Engineer: The target is a bacterial sulfurtransferase: MASIEVGGQTIELDEEGYLIDLGSWTREIGEALAKEEDVELTDEHWNIIDFLREYYEEYQIAPAVRVLTKAVKKRLGKDKGNSKYLYSLFPYGPGKQACKYAGLPKPTGCV

The starting antibody Fv is: VH: QVQLVQSGAEVKKPGASVKVSCKAFGYHFTSSEIHWVRQAPGQGLEWVGWINASDGETNYAQKFQGRVTMTRDTSISTAYMELSRLRSDDTAVYYCARALILLPRLDIWGQGTMVTVSS VL: DIQMTQSPSSVSASVGDRVTIACRASESVDDDLNWYQQRPGKAPQLLIYAANTLKSGVPSRFSGSGSGTDFTLTINSLQPEDFATYYCQQAYSSRWTFGGGTKLEIK

In silico complex, binder last:
């Protein structure tokens, strides 16, 4: 059982660093989770994180990477609608890192 | 709470300019576009344009080209719309509304700012 | 620019009625079509996006359908709070446009 301190509160994490209480998520928690992995969340990161959170609200499951890259391609262009771009933001695994920072469950079918 | 809060009502004379502000709360401002939509009394919604809160890129409806300027200040999470050379048919409620960059829909709206142009 | 045409411009209906509002685009907008509800004196609120997806918290009596150029908003079993003006809006092109609106009035 792991934890981090955010805003003076202890936030419980599983052994892989995912939130246990998904409803407790805040942007500050997302930033703290990324900082634990030496990732500074930029506007480009937040575009992905915000998409994942809205998708999860609607469907109650994280999107497949293909769904994500399709949305990025449509809105930000072909140069960014691919896994190379996603790995540039999330070098240790876009699906896992982005879901973690977004306060979503560990992905089972996401890359 | 995610919300957009706009500046107060304005009364202007023809030929003047007006600048309306839109302050964002409760989300990452620079992951969004801020759109401006106006509504003349008793009329429908009219899209004025948008600004990318991250890089400041703008796109304006053809009707407003040359009269509208949209800007933002990321340090205070605030977008602005300035409309110049006002005329009486610019009298309207001006709304700001948010679209997250990857989500093409206006999911959060400001309360609106009434701009009245009269001599 | 893509023109959005709504019909009817107004409709009178009773609580419990089923109402259908049409929206037509001058060229294809795929499924990038949104619907908004505006109650008198209030800001518009997002109702449906991507042609047929209800925004979280919107009652299931609302539904959207269509793709390309022809879209409909359907309200089953009207409630008193549904009397408002409804707008379609395309988000396909770089310049967004709204339909002219449909005012739904109590009979």
């Amino acid at each position: 059982m792991a934890s981090i301190e955010v805003g003076g509160q202890t936030i419980e994490l599983d052994e892989e660093g995912y939130l246990i209480d998904l409803g407790s998520w805040t942007r500050e928690i997302g930033e703290a989770l990324a900082k634990e992995e030496d990732v500074e969340l930029t506007d480009e990161h937040w575009n992905i994180i915000d998409f994942l959170r809205e998708y999860y609200e609607e469907y109650q499951i994280a999107p497949a990477v293909r769904v994500l890259t399709k949305a990025v391609k449509k809105r930000l262009g072909k140069d960014k609608g691919n896994s190379k771009y996603l790995y540039s933001l999330f070098p240790y695994g876009p699906g896992k890192q982005a879901c973690k920072y977004a306060g979503l469950p560990k992905p089972t079918g996401c890359v | 709470q995610v919300q957009l809060v706009q500046s107060g009502a304005e009364v202007k004379k023809p030929g003047a300019s007006v600048k309306v502000s839109c302050k964002a709360f409760g989300y990452h401002f620079t992951s969004s576009e801020i759109h401006w939509v106006r509504q003349a009394p008793g009329q429908g919604l009219e899209w004025v344009g948008w600004i990318n809160a991250s890089d400041g890129e703008t796109n304006y409806a053809q009707k407003f080209q040359g009269r509208v300027t949209m800007t933002r200040d990321t340090s205070i999470s605030t977008a602005y719309m300035e409309l110049s050379r006002l005329r009486s048919d610019d009298t309207a409620v001006y709304y700001c509304a948010r679209a997250l960059i990857l989500l093409p829909r206006l999911d959060i709206w400001g309360q609106g700012t009434m701009v009245t142009v009269s001599s | 620019d893509i023109q959005m045409t709504q019909s009817p411009s107004s409709v009178s209906a009773s609580v419990g009625d089923r109402v259908t509002i049409a929206c037509r685009a001058s060229e294809s907008v795929d499924d990038d079509l949104n619907w908004y509800q505006q109650r008198p004196g209030k800001a518009p609120q997002l109702l449906i996006y991507a042609a047929n997806t209800l925004k979280s918290g919107v009652p299931s009596r609302f539904s959207g359908s269509g793709s390309g150029t022809d879209f409909t908003l359907t309200i089953n079993s009207l409630q008193p709070e549904d009397f408002a003006t409804y707008y379609c809006q395309q988000a396909y092109s770089s310049r967004w446009t709204f339909g002219g609106g449909t005012k739904l009035e109590i009979k």

Analyst: All structures and binding outcomes here are computed predictions, not measurements.

Engineer: Numbering each chain sequentially, what do heavy His28Arg, heavy Asp107Ser and light Ser56Arg do?

Analyst: Heavy His28 contacts target Asp43 and Trp46, heavy Asp107 sits near like-charged target Glu54, and light Ser56 grazes target Glu57. Predicted affinity is far lower. No reliable pose emerges, so contacts cannot explain why.

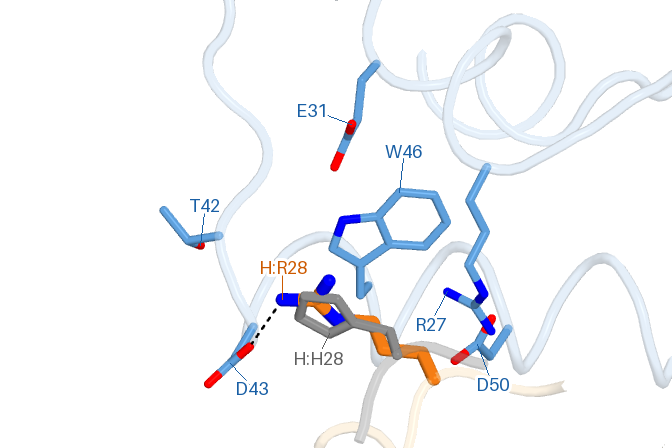
Heavy His28Arg near target Asp43 and Trp46, with the old side chain gray, the new orange and target residues blue. Dashes in these pictures mark polar contacts in a single prediction; some don't hold up in repeat predictions, and the text doesn't count them.

Engineer: And light Ser56Arg alone?

Analyst: The serine, in CDR-L2, scarcely reaches target Glu57. Predicted affinity is essentially unchanged. Arginine lies against Glu57 and makes backbone-mediated hydrogen bonds with it and target Glu58, apparently to little benefit.

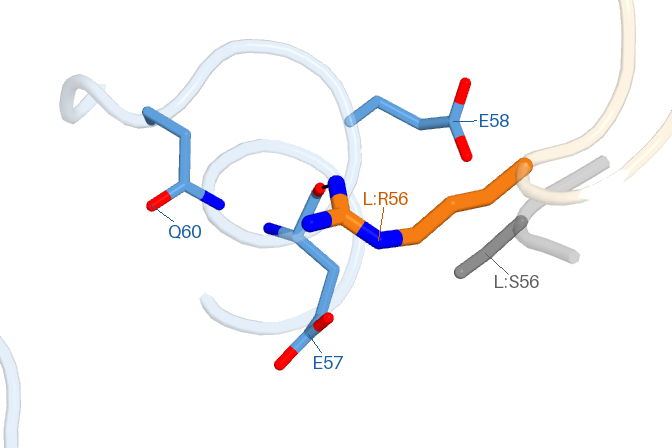
Light Ser56Arg beside target Glu57, Glu58 and Gln60.

Engineer: What about heavy Leu103Phe with light Thr53Phe and Ser56Arg?

Analyst: Heavy Leu103 rests against target Phe51 and Glu54, light Thr53 meets target Glu58, and light Ser56 skims target Glu57. This mutant has much lower predicted affinity, with no dependable structure to show the cause.

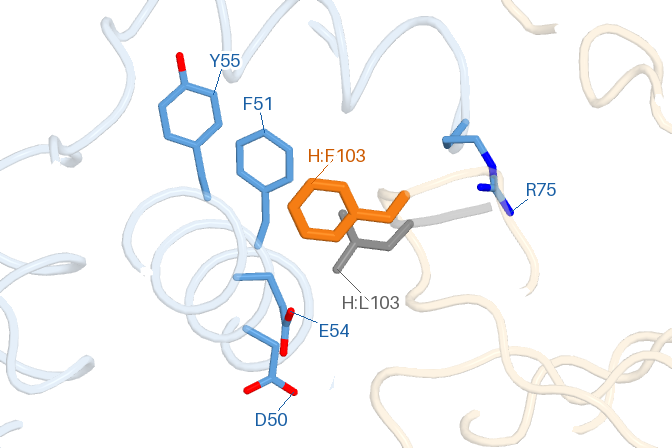
Heavy Leu103Phe near target Phe51, Glu54 and Tyr55.

Engineer: How about heavy His28Asn, Glu33Tyr and Leu102Gly?

Analyst: Heavy His28 touches target Asp43 and Trp46, and heavy Glu33 salt-bridges target Arg75. Heavy Leu102, in CDR-H3, nestles among target Asn47, Ile48, Phe51, Val72, Arg75 and Leu76. Predicted affinity drops sharply. The pose is uncertain, but losing a hydrophobic anchor and a charge pair could explain it.

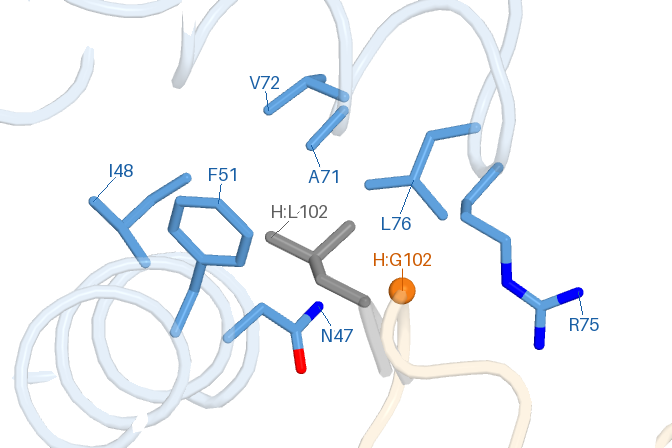
Heavy Leu102Gly, laid onto the parent's pose, near target Ile48, Phe51 and Val72.

Engineer: And heavy Ser31Ala and Ser54Arg with light Ser56Arg?

Analyst: Heavy Ser31 and Ser54 hydrogen-bond to target Asp50 and Asp43 respectively, while light Ser56 brushes target Glu57. Predicted affinity is lower. Placement is unreliable, though the lost heavy-chain hydroxyls may matter.

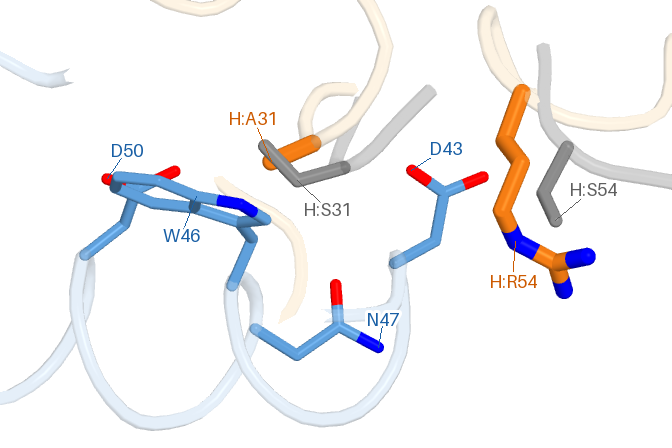
Heavy Ser31Ala and Ser54Arg near target Asp43, Trp46 and Asp50.

Engineer: What happens with heavy Ile101Leu, heavy Leu103Arg and light Ser56Tyr?

Analyst: Heavy Ile101 contacts target Asn47, Arg75 and Leu76, heavy Leu103 meets target Phe51 and Glu54, and light Ser56 grazes target Glu57. Predicted affinity is far lower, without a trustworthy pose. Perhaps a charged side chain sits poorly against the Phe51 ring.

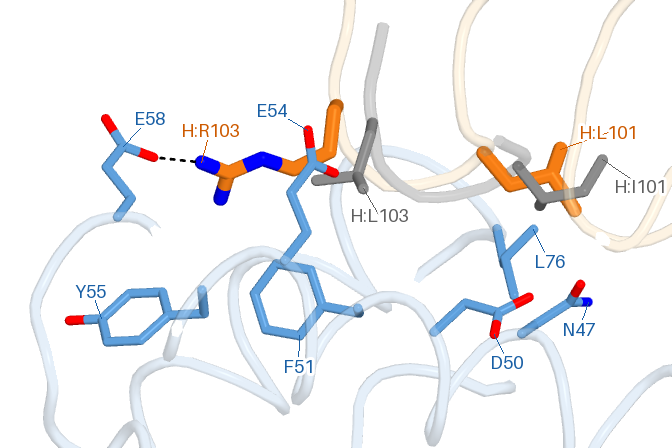
Heavy Leu103Arg and Ile101Leu near target Phe51, Glu54 and Leu76.

Engineer: And heavy Gly26Pro, heavy Ser31Tyr and light Ser56Gly?

Analyst: Heavy Gly26 and light Ser56 just reach target Arg27 and Glu57 respectively; heavy Ser31 contacts target Trp46 and Asp50. Much lower predicted affinity follows. Tyrosine might crowd the serine's site, or proline distort CDR-H1, but no settled pose confirms either.

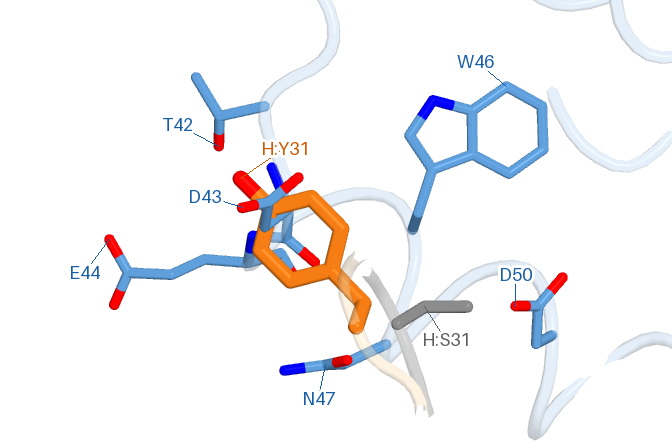
Heavy Ser31Tyr, overlaid on the parent's pose, near target Trp46 and Asp50.

Engineer: What about heavy Thr30Arg with light Thr53Phe and Ser56Arg?

Analyst: Heavy Thr30 hydrogen-bonds to target Asp43, light Thr53 leans on target Glu58, and light Ser56 skims target Glu57. Predicted affinity is higher, making this the parent sequence. Heavy Arg30 salt-bridges Asp43, light Arg56 salt-bridges Glu57, and light Phe53 lies against target Tyr59. Matching the acidic surface and adding aromatic contact probably help, although their shares cannot be separated.

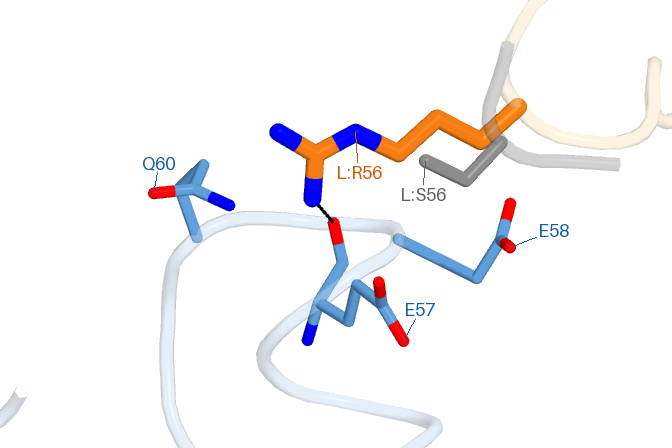
Light Ser56Arg alongside target Glu57, Glu58 and Gln60.

Engineer: From there, what do heavy His28Trp, heavy Leu102Val and light Tyr49Lys do?

Analyst: Heavy His28 contacts target Asp43 and Trp46, heavy Leu102 occupies the patch around target Phe51 and Val72, and light Tyr49, in the framework, hydrogen-bonds to target Glu58. Predicted affinity falls steeply. With the pose unresolved, one possibility is that valine is too short for that patch.

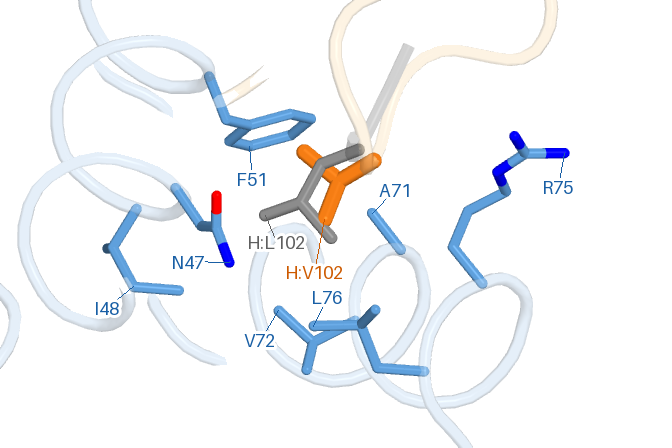
Heavy Leu102Val among target Ile48, Phe51, Val72 and Leu76.

Engineer: And heavy Leu103Phe, heavy Asp107Ser and light Tyr49Ile?

Analyst: Heavy Leu103 touches target Phe51 and Glu54, heavy Asp107 puts negative charge near that glutamate, and light Tyr49 bonds to target Glu58. Predicted affinity is far higher, and this becomes the parent sequence.

Heavy Phe103 additionally reaches target Tyr55, and light Ile49 rests on Glu58. Glu54 gains a hydrogen bond from heavy Ser107 and a salt bridge from heavy Arg98, although heavy Ser54 loses its bond to target Asp43. Broader packing and relieved repulsion plausibly contribute. Both heavy mutations appeared earlier in mutants with far lower predicted affinity, so context seems important.

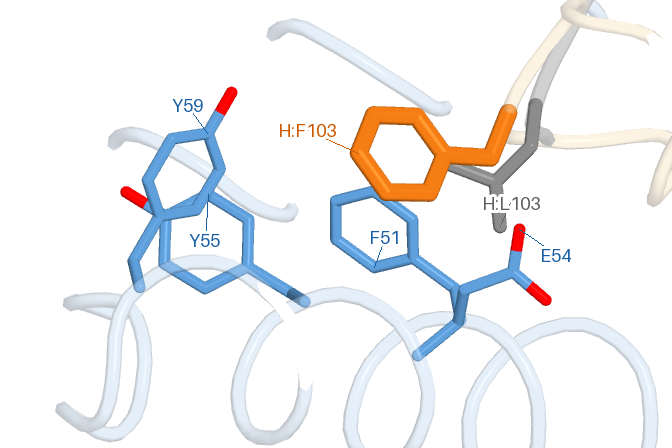
Heavy Leu103Phe beside target Phe51, Glu54, Tyr55 and Tyr59.

Engineer: How do heavy Arg30Gln, Ser54His and Phe103Pro fare?

Analyst: Heavy Arg30 salt-bridges target Asp43, which heavy Ser54 now only grazes, and heavy Phe103 covers target Phe51, Glu54 and Tyr55. The mutant's predicted affinity is much lower. No pose is dependable, but removing both the charge and the ring is a plausible cause.

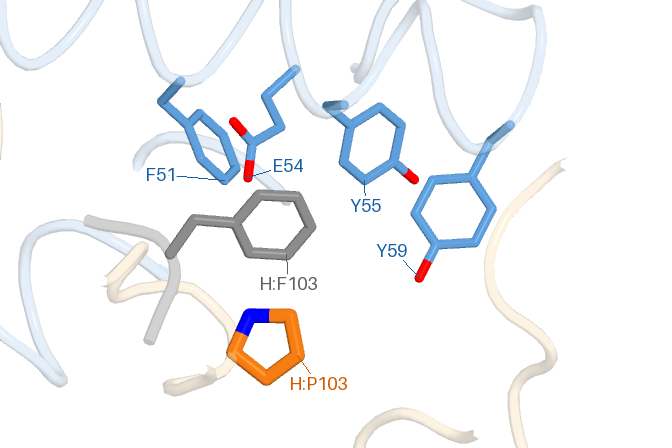
Heavy Phe103Pro, placed on the parent's pose, near target Phe51 and Tyr55.

Engineer: What about light Leu54Ile?

Analyst: That leucine hardly contacts target Glu58. Predicted affinity stays about level, and the leucine is kept. Isoleucine is equally peripheral, which probably explains it.

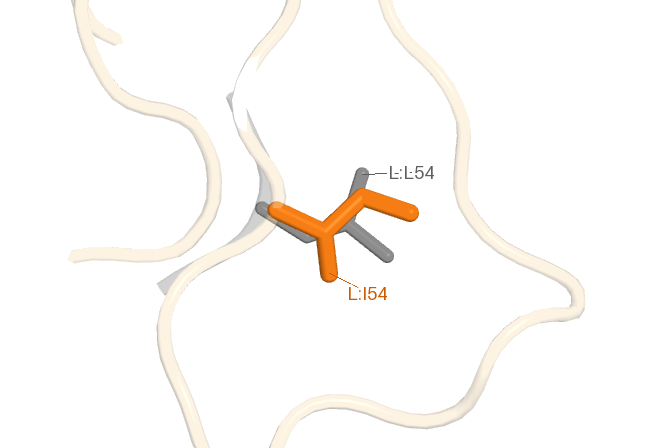
Light Leu54Ile, with no target residue close enough to draw.

Engineer: And heavy His28Asn with light Arg56Ser and Ala91Gly?

Analyst: Heavy His28 touches target Arg27 and Trp46 and hydrogen-bonds to target Asp43. Light Arg56 now contacts target Glu58 and Gln60; light Ala91 has no steady partner. Predicted affinity is far lower. Asparagine bonds to Arg27 instead of Asp43, and serine loses Gln60. Those changes may be costly, or glycine may loosen CDR-L3.

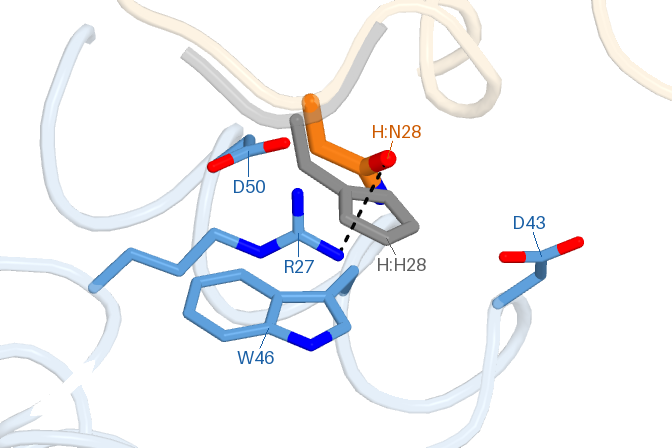
Heavy His28Asn near target Arg27, Asp43 and Trp46.

Engineer: What does heavy Gly26Ala do?

Analyst: The glycine's backbone hydrogen-bonds to target Arg27. Predicted affinity barely moves, so the parent sequence stands. Alanine only brushes Arg27, suggesting that the bond is dispensable.

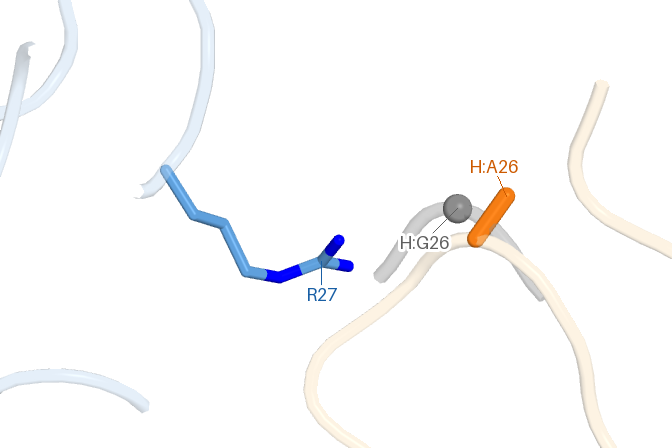
Heavy Gly26Ala beside target Arg27.

Engineer: How about heavy His28Trp, heavy Phe103His and light Ile49Lys?

Analyst: Heavy His28 meets target Arg27, Asp43 and Trp46, heavy Phe103 spans target Phe51, Glu54 and Tyr55, and light Ile49 touches target Glu58. Predicted affinity comes out much lower. Tryptophan keeps its position's contacts, while heavy His103 bonds to Glu54 but loses Tyr55. Lysine salt-bridges Glu58 as heavy Arg105 loses its own bridge there, so the mutant may sacrifice packing while merely exchanging charge pairs.

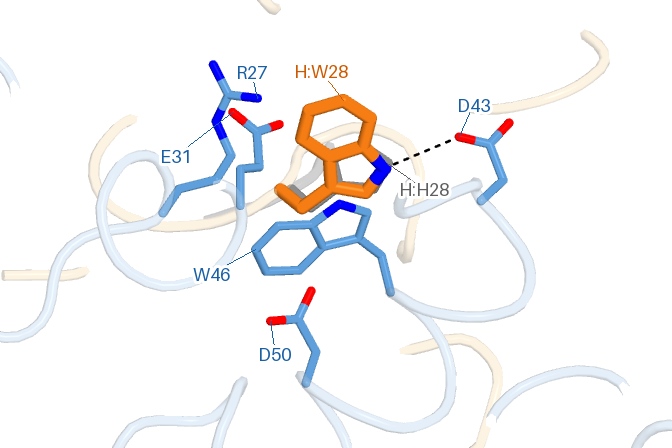
Heavy His28Trp near target Arg27, Asp43 and Trp46.

Engineer: And heavy Arg30Leu with light Phe53Thr and Arg56Ser?

Analyst: Heavy Arg30 pairs with target Asp43, light Phe53 lies against target Tyr59, and light Arg56 contacts target Glu58 and Gln60. There is a large fall in predicted affinity. Threonine hydrogen-bonds to Tyr59, but leucine cannot salt-bridge Asp43, serine only grazes target Glu57, and heavy Arg105 loses its bridge to target Glu54. Poorer charge matching is a likely contributor.

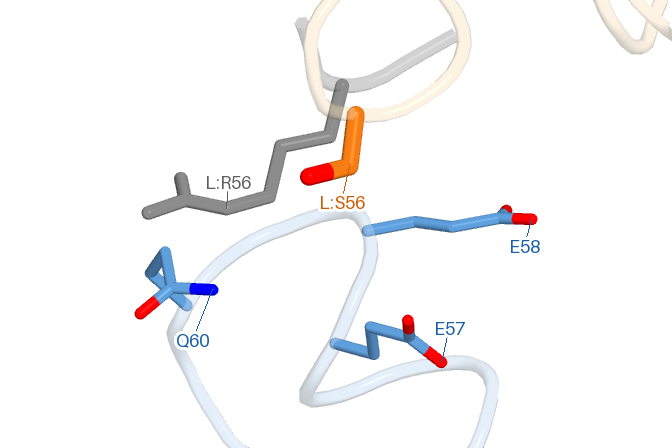
Light Arg56Ser near target Glu57, Glu58 and Gln60.

Engineer: What about heavy Ser31Thr with light Ile49Tyr and Arg56Ser?

Analyst: Heavy Ser31 hydrogen-bonds to target Asp50 and the backbone of target Trp46. Both light residues contact target Glu58, and the arginine also reaches target Gln60. Predicted affinity is far lower. Threonine keeps the Asp50 bond but not the backbone one, tyrosine shifts to target Tyr59, and serine gives up Gln60. Heavy Ser107 also loses its bond to target Glu54. These losses seemingly outweigh new contacts elsewhere.

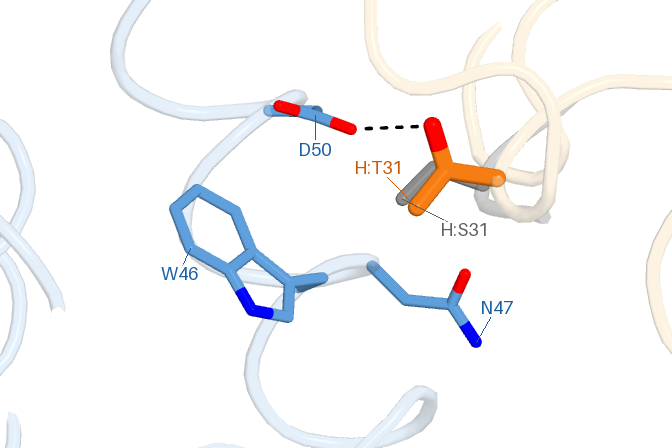
Heavy Ser31Thr beside target Trp46, Asn47 and Asp50.

Engineer: And heavy His28Arg alone?

Analyst: The histidine rests against target Arg27 and Trp46 and hydrogen-bonds to target Asp43. Predicted affinity is higher, and the mutation joins the parent sequence. Arginine retains the packing and salt-bridges Asp43, to which heavy Ser54 bonds again. That probably outweighs the nearby positive charge of Arg27 and the loss of hydrogen bonds from heavy Ser31 to Trp46 and heavy Ser107 to target Glu54.

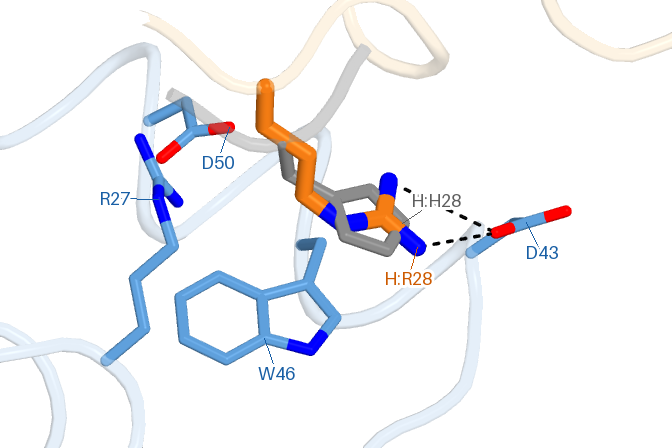
Heavy His28Arg near target Arg27, Asp43 and Trp46.

Engineer: Which design is best overall?

Analyst: It carries heavy His28Arg, Thr30Arg, Leu103Phe and Asp107Ser, plus light Tyr49Ile, Thr53Phe and Ser56Arg. Its interface is confidently modelled, and predicted affinity is far higher than at the start. The sequence is: VH: QVQLVQSGAEVKKPGASVKVSCKAFGYRFRSSEIHWVRQAPGQGLEWVGWINASDGETNYAQKFQGRVTMTRDTSISTAYMELSRLRSDDTAVYYCARALILFPRLSIWGQGTMVTVSS VL: DIQMTQSPSSVSASVGDRVTIACRASESVDDDLNWYQQRPGKAPQLLIIAANFLKRGVPSRFSGSGSGTDFTLTINSLQPEDFATYYCQQAYSSRWTFGGGTKLEIK

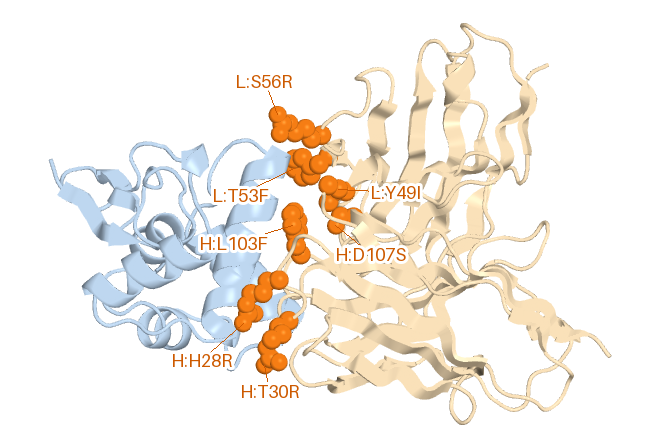
The final complex, with the target pale blue, the binder pale orange and side chains that differ from the start as orange spheres.

Engineer: What does this target want from a binder?

Analyst: The predictions favor a hydrophobic center surrounded by complementary charges. Heavy Leu102 fills the patch around target Ile48, Phe51, Val72 and Leu76, while aromatic heavy Phe103 extends to target Tyr55. Nonpolar light Ile49 and Phe53 meet target Glu58 and Tyr59.

Around these, heavy Arg28 and Arg30 pair with target Asp43, heavy Arg98 and Arg105 with target Glu54, and light Arg56 sits by target Glu58. Acidic heavy Glu33 and light Asp32 answer target Arg75 and Lys74. Small polar serines suit heavy positions 31, 54 and 107.

The predictions argue against shrinking heavy Leu102, putting polar residues or proline at heavy 103, enlarging heavy Ser31, or placing negative charge beside target Glu54. Most of this is inferred from combined mutations, and the same mutation can fare very differently in different company.